Design review of a nanobody against CutA1

The target is CutA1, a divalent ion tolerance protein from Alphaproteobacteria.

Target sequence: MTEDAAMIVIYTTLPSEEDAQKLGSALVEEKLAACVNILPGMVSIYRWQGAVENGNEAVMLVKTRKSLKVQVMREISARHPYTVPAILVFEPSDVAASYLEWLCNQTATSR

Starting nanobody, numbered sequentially along the chain: EVQLLESGGGEVQPGGSLRLSCAASGFTFSNYVMSWYRQAPGKQREWVSVINRNGSTDYAESVKGRFTISRDNAKNTLYLQMSSLRAEDTAVYYCVRQLPEWRLRKGEEGDYWGQGTLVTVKP

Every structure here, and every gain, loss or tie in binding, is computed rather than measured.

The first mutant takes the starting nanobody as its template and has glutamine in place of Asn52 and phenylalanine in place of Lys106. The pair is predicted to be affinity-reducing. Neither design has a reliable placement on the target, so contacts cannot explain the effect of these CDR2 and CDR3 changes.

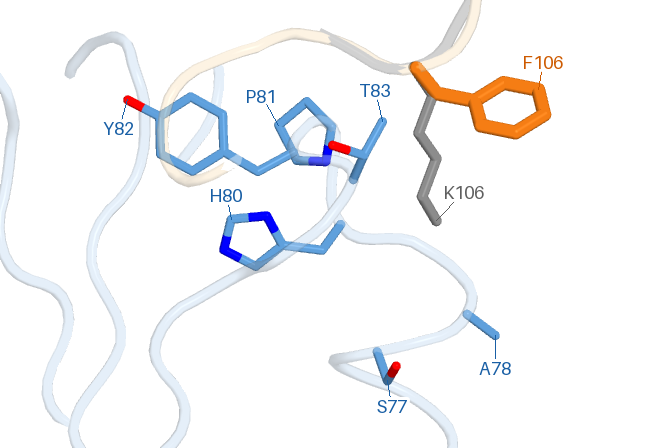
Phenylalanine (new, orange) in place of Lys106 (old, gray), with target residues in blue, including His80, Pro81 and Tyr82. The close-ups each come from a single predicted structure, whose polar contacts are dashed; a bond that most other predictions lack is treated as absent in the text.

The mutant with tyrosine in place of Pro100 should bind less avidly than the template. Removing proline may loosen CDR3, but the binding geometry remains too uncertain to tell.

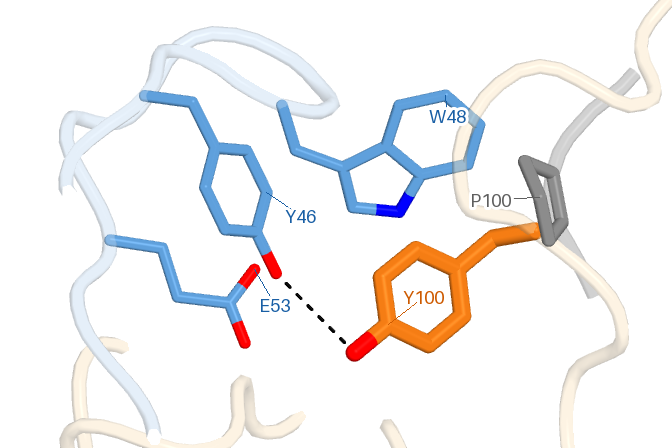
Tyrosine in place of Pro100, with the old binder overlaid on the new pose beside target Tyr46, Trp48 and Glu53.

Leucine in place of Glu101, isoleucine in place of Trp102 and tryptophan in place of Arg105, when placed in the template, shift predicted binding unfavorably. CDR3 trades two charges for hydrophobic groups, yet still finds no dependable fit.

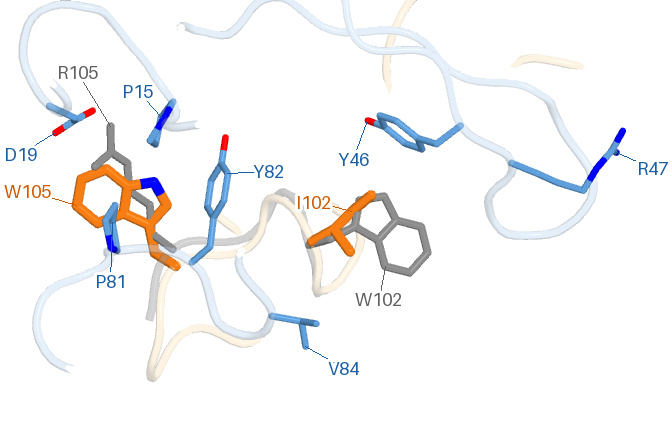
Tryptophan in place of Arg105 and isoleucine in place of Trp102, with target Asp19, Tyr46 and Tyr82.

Our model estimates that asparagine in place of Arg103, with histidine in place of Arg105, diminishes binding. CDR3 loses positive charge, though there is no trustworthy complex to show whether that matters. The starting nanobody remains the template.

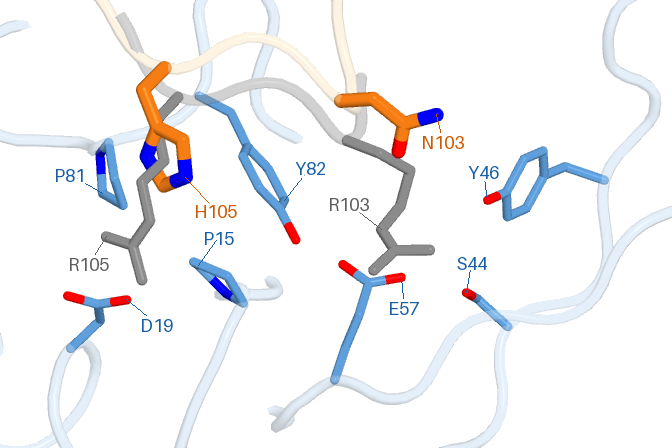
Asparagine in place of Arg103 and histidine in place of Arg105, with target Asp19, Tyr46, Glu57 and Tyr82.

With leucine alone in place of Glu101, the target is predicted to be engaged better than by the template. A well-defined complex emerges, with this CDR3 leucine against target Val84. That nonpolar loop residue plausibly suits leucine better than a carboxylate, and the earlier triple mutant's setback now points to its changes at binder positions 102 or 105. This mutant becomes the template.

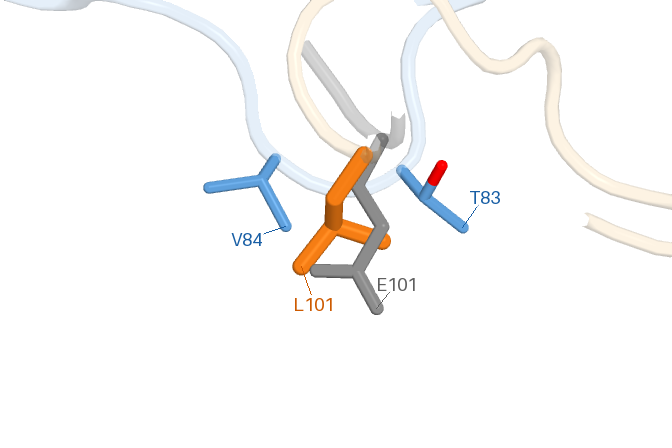
Leucine in place of Glu101, with target Thr83 and Val84.

For the variant with asparagine in place of Asp58 and valine in place of Leu99, predicted binding improves. In CDR2, Asp58 has no stable partner, whereas the neutral amide grazes target Gln49 and Gly50. Binder position 99 only brushes target Trp48 either way. Elsewhere, binder Leu104 settles against target Thr83, and binder Arg53 loses a hydrogen bond to target Tyr46. Both substitutions are kept, their separate contributions unknown.

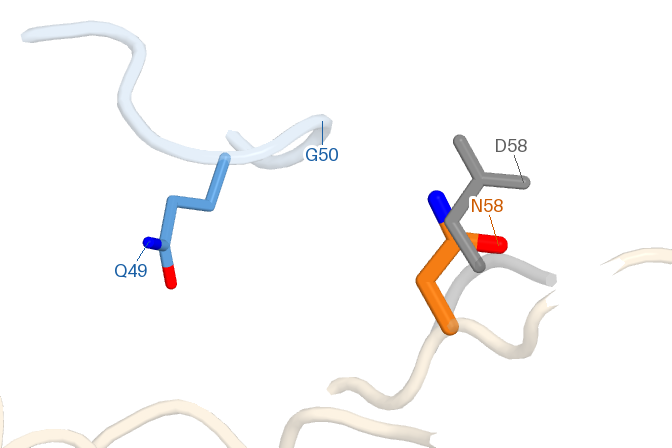
Asparagine in place of Asp58, with target Gln49 and Gly50.

Proline in place of Val33, glycine in place of Asn54 and serine in place of Gln98 are together predicted to be affinity-enhancing. Proline in CDR1 rests on target Trp48 as valine does, and glycine in CDR2 gives up a faint contact with target Val52. In CDR3, Gln98 lies against target Trp48 and hydrogen-bonds to target Gln49, while serine makes only a backbone hydrogen bond to that tryptophan. Binder Ser35 and Trp47 now hydrogen-bond to target Gln49, perhaps because the smaller serine leaves room. All three substitutions enter the template, and none can be credited alone.

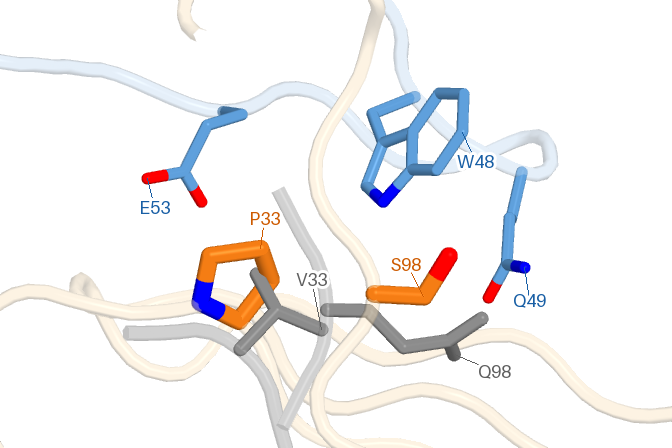
Proline in place of Val33 and serine in place of Gln98, with target Trp48, Gln49 and Glu53.

The mutant with glycine in place of Ser56 should bind about as the template does. This CDR2 serine only skims target Ala51 and Val52, and glycine still skims the alanine, so little seems to be at stake. Serine stays.

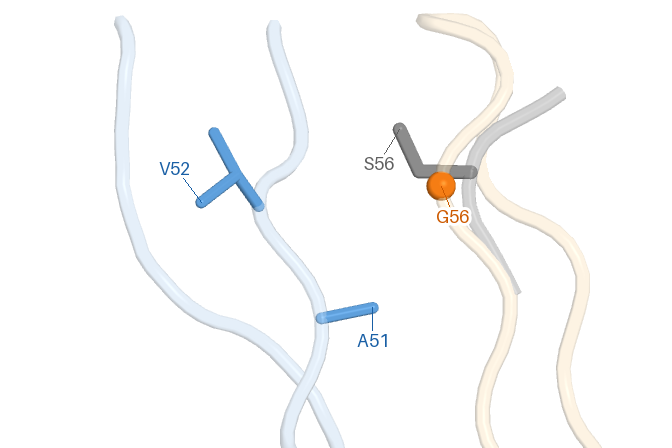
Glycine in place of Ser56, with target Ala51 and Val52.

Phenylalanine in place of Trp102 and serine in place of Asp111, when introduced into CDR3, shift predicted binding favorably. The smaller ring preserves packing against target Tyr46, and binder Arg105 gains contact with target Tyr82. Binder position 111 has no lasting contact before or after. The loop may seat better, though either substitution could be responsible. Both are carried forward.

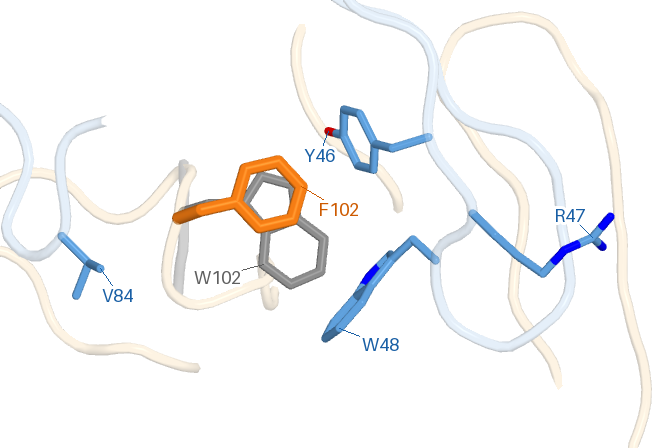
Phenylalanine in place of Trp102, with target Tyr46, Arg47, Trp48 and Val84.

Our model estimates that tryptophan in place of Leu101 greatly diminishes binding. Both side chains lie against target Val84, and binder Arg103 even gains a salt bridge to target Glu57, so the contacts do not explain the loss. Since leucine also outperforms glutamate, the site seems to prefer a nonpolar group of moderate size.

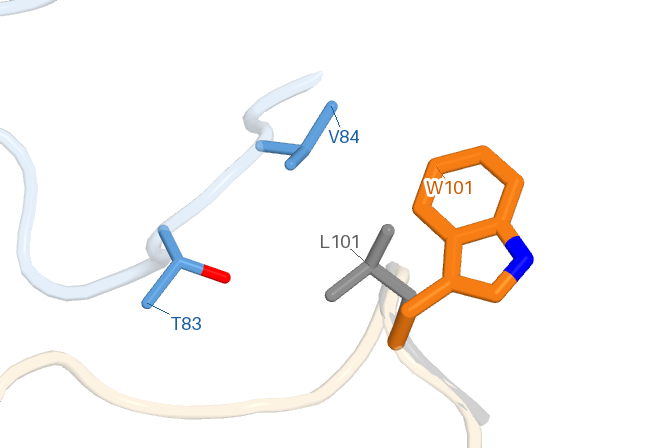
Tryptophan in place of Leu101, with target Thr83 and Val84.

With methionine in place of Pro33 and leucine in place of Lys106, the target is predicted to be engaged far worse than by the template. The lysine hydrogen-bonds to the backbone of target Ser77, Ala78 and His80, at a helix end where exposed carbonyls suit a positive charge, and lies along target His80 through Thr83. Leucine retains only the main-chain bond to target Pro81. Methionine preserves packing against target Trp48 and Glu53, but binder Trp47 loses its hold on target Gln49. New contacts from binder Asn58, Ser98 and Leu101 apparently fail to compensate.

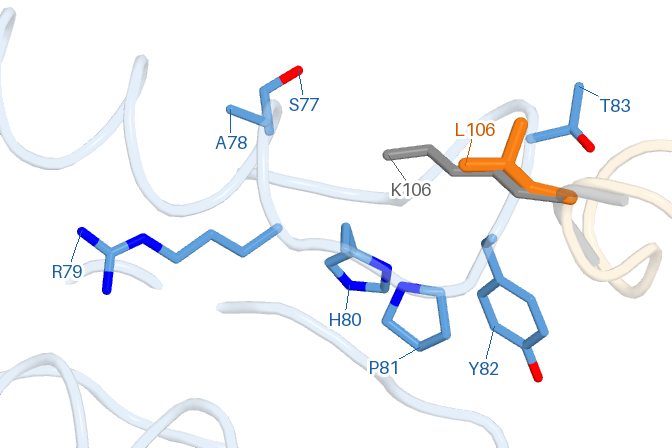
Leucine in place of Lys106, with target Ser77 through Thr83.

For the variant with phenylalanine in place of both Ser35 and Arg103, modelled binding deteriorates sharply. In CDR1, a hydrogen bond to target Gln49 gives way to packing against target Trp48, while binder Pro33 loses that tryptophan and binder Trp47 loses the glutamine. In CDR3, the new ring meets target Ser44, Tyr46, Glu57 and Tyr82 but cannot reproduce arginine's hydrogen bonds to the tyrosines. Added packing seems a poor exchange for these polar contacts.

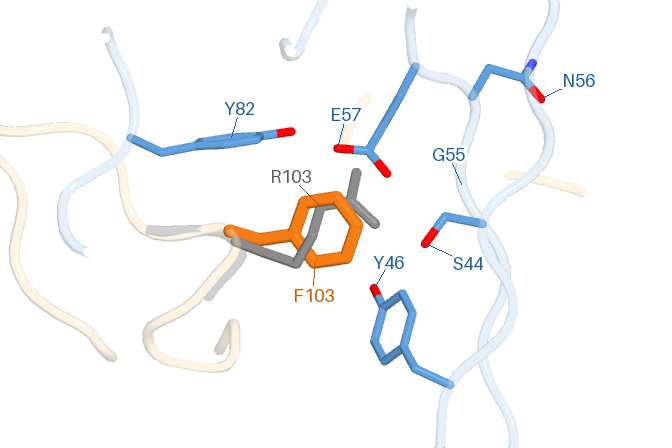
Phenylalanine in place of Arg103, with target Ser44, Tyr46, Glu57 and Tyr82.

Glycine in place of Ser56, now in the template carrying Phe102 and Ser111, is predicted to be roughly affinity-neutral. Either residue makes only glancing contact with target Ala51 and Val52, consistent with a peripheral position. The template is unchanged.

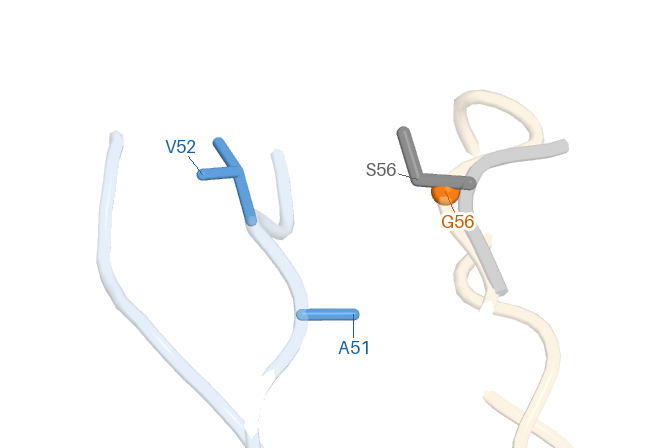
Glycine in place of Ser56, beside target Ala51 and Val52.

The mutant with phenylalanine in place of Val50 and valine in place of Ser56 should bind less avidly than the template. The ring extends packing from target Gln49 to Trp48 and Ala51, while the new valine only grazes target Ala51. Binder Asn52 gains a hydrogen bond to target Glu53, but binder Arg53 loses its backbone bond there, and binder Asn58 and Arg105 lose packing against target Gly50 and Tyr82, respectively. Extra bulk in CDR2 may displace neighboring contacts.

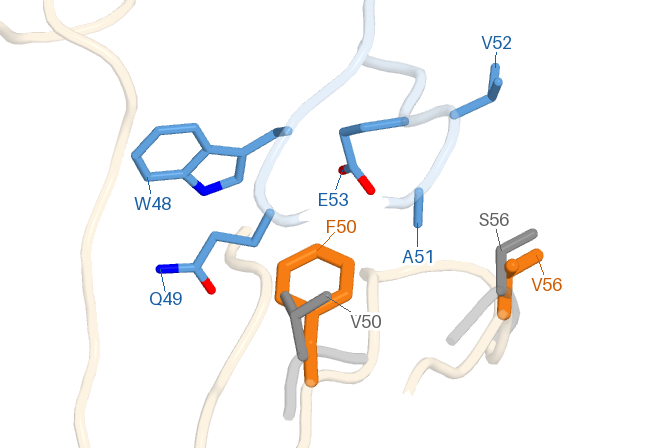
Phenylalanine in place of Val50 and valine in place of Ser56, with target Trp48, Gln49, Ala51 and Val52.

Alanine in place of Pro33 and glycine in place of Phe102, when placed in the template, shift predicted binding very unfavorably. Alanine scarcely reaches target Trp48 and Glu53, and glycine has no ring to lay against target Tyr46. Binder Trp47 and Arg53 lose hydrogen bonds, and binder Arg103 exchanges its bond to target Tyr82 for polar contacts with target Ser44 and Glu57. Lost packing at either substituted site could underlie the drop.

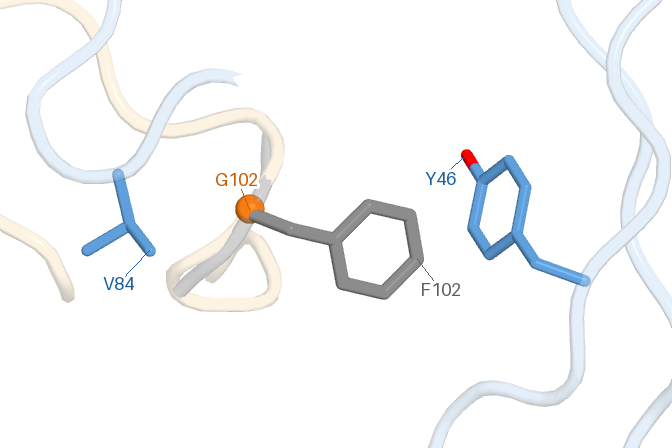
Glycine in place of Phe102, with target Tyr46 and Val84.

Our model estimates that leucine in place of Pro33, proline in place of Gly110 and aspartate in place of Ser111 together greatly diminish binding. Leucine keeps proline's partners and also reaches target Gln49, which loses its hydrogen bonds to binder Ser35 and Trp47. Crowding there may outweigh new polar contacts from binder Asn58 and Arg103. Binder positions 110 and 111 have no steady target partner in either design, but could affect the shape of CDR3.

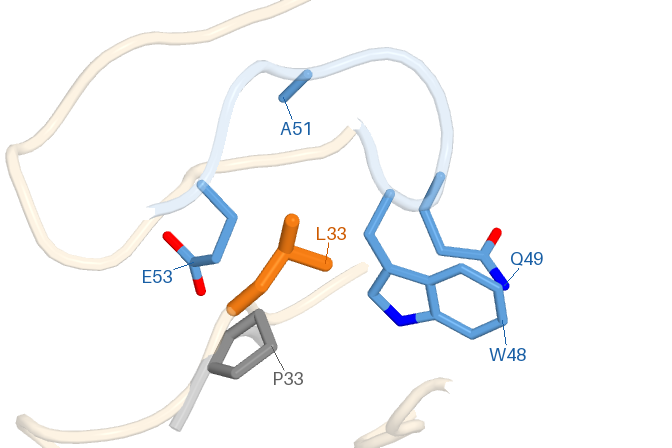
Leucine in place of Pro33, with target Trp48, Gln49, Ala51 and Glu53.

With threonine in place of Ser98, the target is predicted to be engaged about as well as by the template. The backbone hydrogen bond to target Trp48 persists, and threonine adds packing against that residue without evident benefit. Serine is retained.

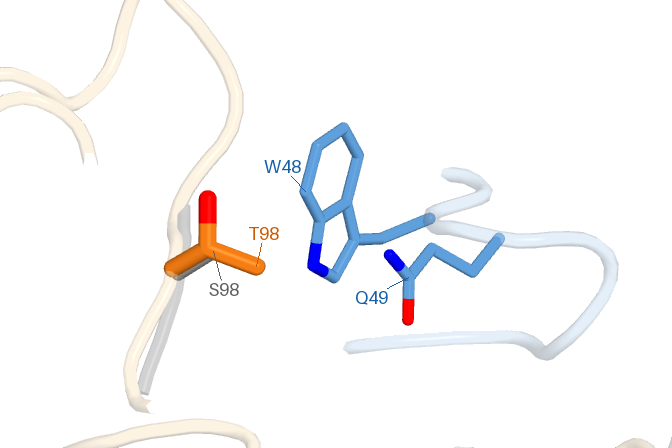
Threonine in place of Ser98, with target Trp48 and Gln49.

The best design overall carries Pro33, Gly54, Asn58, Ser98, Val99, Leu101, Phe102 and Ser111. It has a confidently modelled interface and is predicted to bind far better than the starting nanobody.

Final sequence: EVQLLESGGGEVQPGGSLRLSCAASGFTFSNYPMSWYRQAPGKQREWVSVINRGGSTNYAESVKGRFTISRDNAKNTLYLQMSSLRAEDTAVYYCVRSVPLFRLRKGEEGSYWGQGTLVTVKP

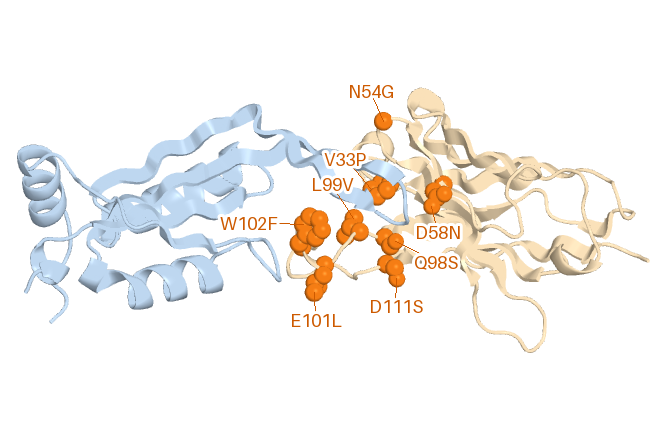
The final complex, with the target pale blue, the binder pale orange and the substituted side chains as orange spheres.

The predictions favor a binder that surrounds target Trp48 and Gln49 with compact side chains and hydrogen-bonding partners. Binder Pro33 and Pro100 lie against the tryptophan, and serine or threonine at binder position 98 bonds to it through the backbone. Binder Ser35 and framework Tyr37 and Trp47 hydrogen-bond to the glutamine. In CDR2, Asn52, Arg53 and Asn58 hold the adjoining target turn and strand, while position 56 accepts serine or glycine.

In CDR3, they favor a medium-sized aliphatic residue at 101 against target Val84, the only gain isolated by a single substitution, and an aromatic ring at 102 against target Tyr46. Binder Leu104 pairs with the backbone of target Thr83. Long basic side chains supply the rest: binder Arg103 bonds to target Tyr46 and Tyr82, binder Arg105 forms a salt bridge with target Asp19, and binder Lys106 caps the target helix.

The predictions argue against glutamate or tryptophan at binder position 101. On the weaker evidence of combined substitutions, they also disfavor replacing the binder's Pro33 or those basic residues, removing its ring at 102, or adding bulk at 35 or 50. Extra contacts alone are a poor guide: every mutant that breaks the hydrogen bond between binder Trp47 and target Gln49 is predicted to bind far worse, whatever it gains elsewhere.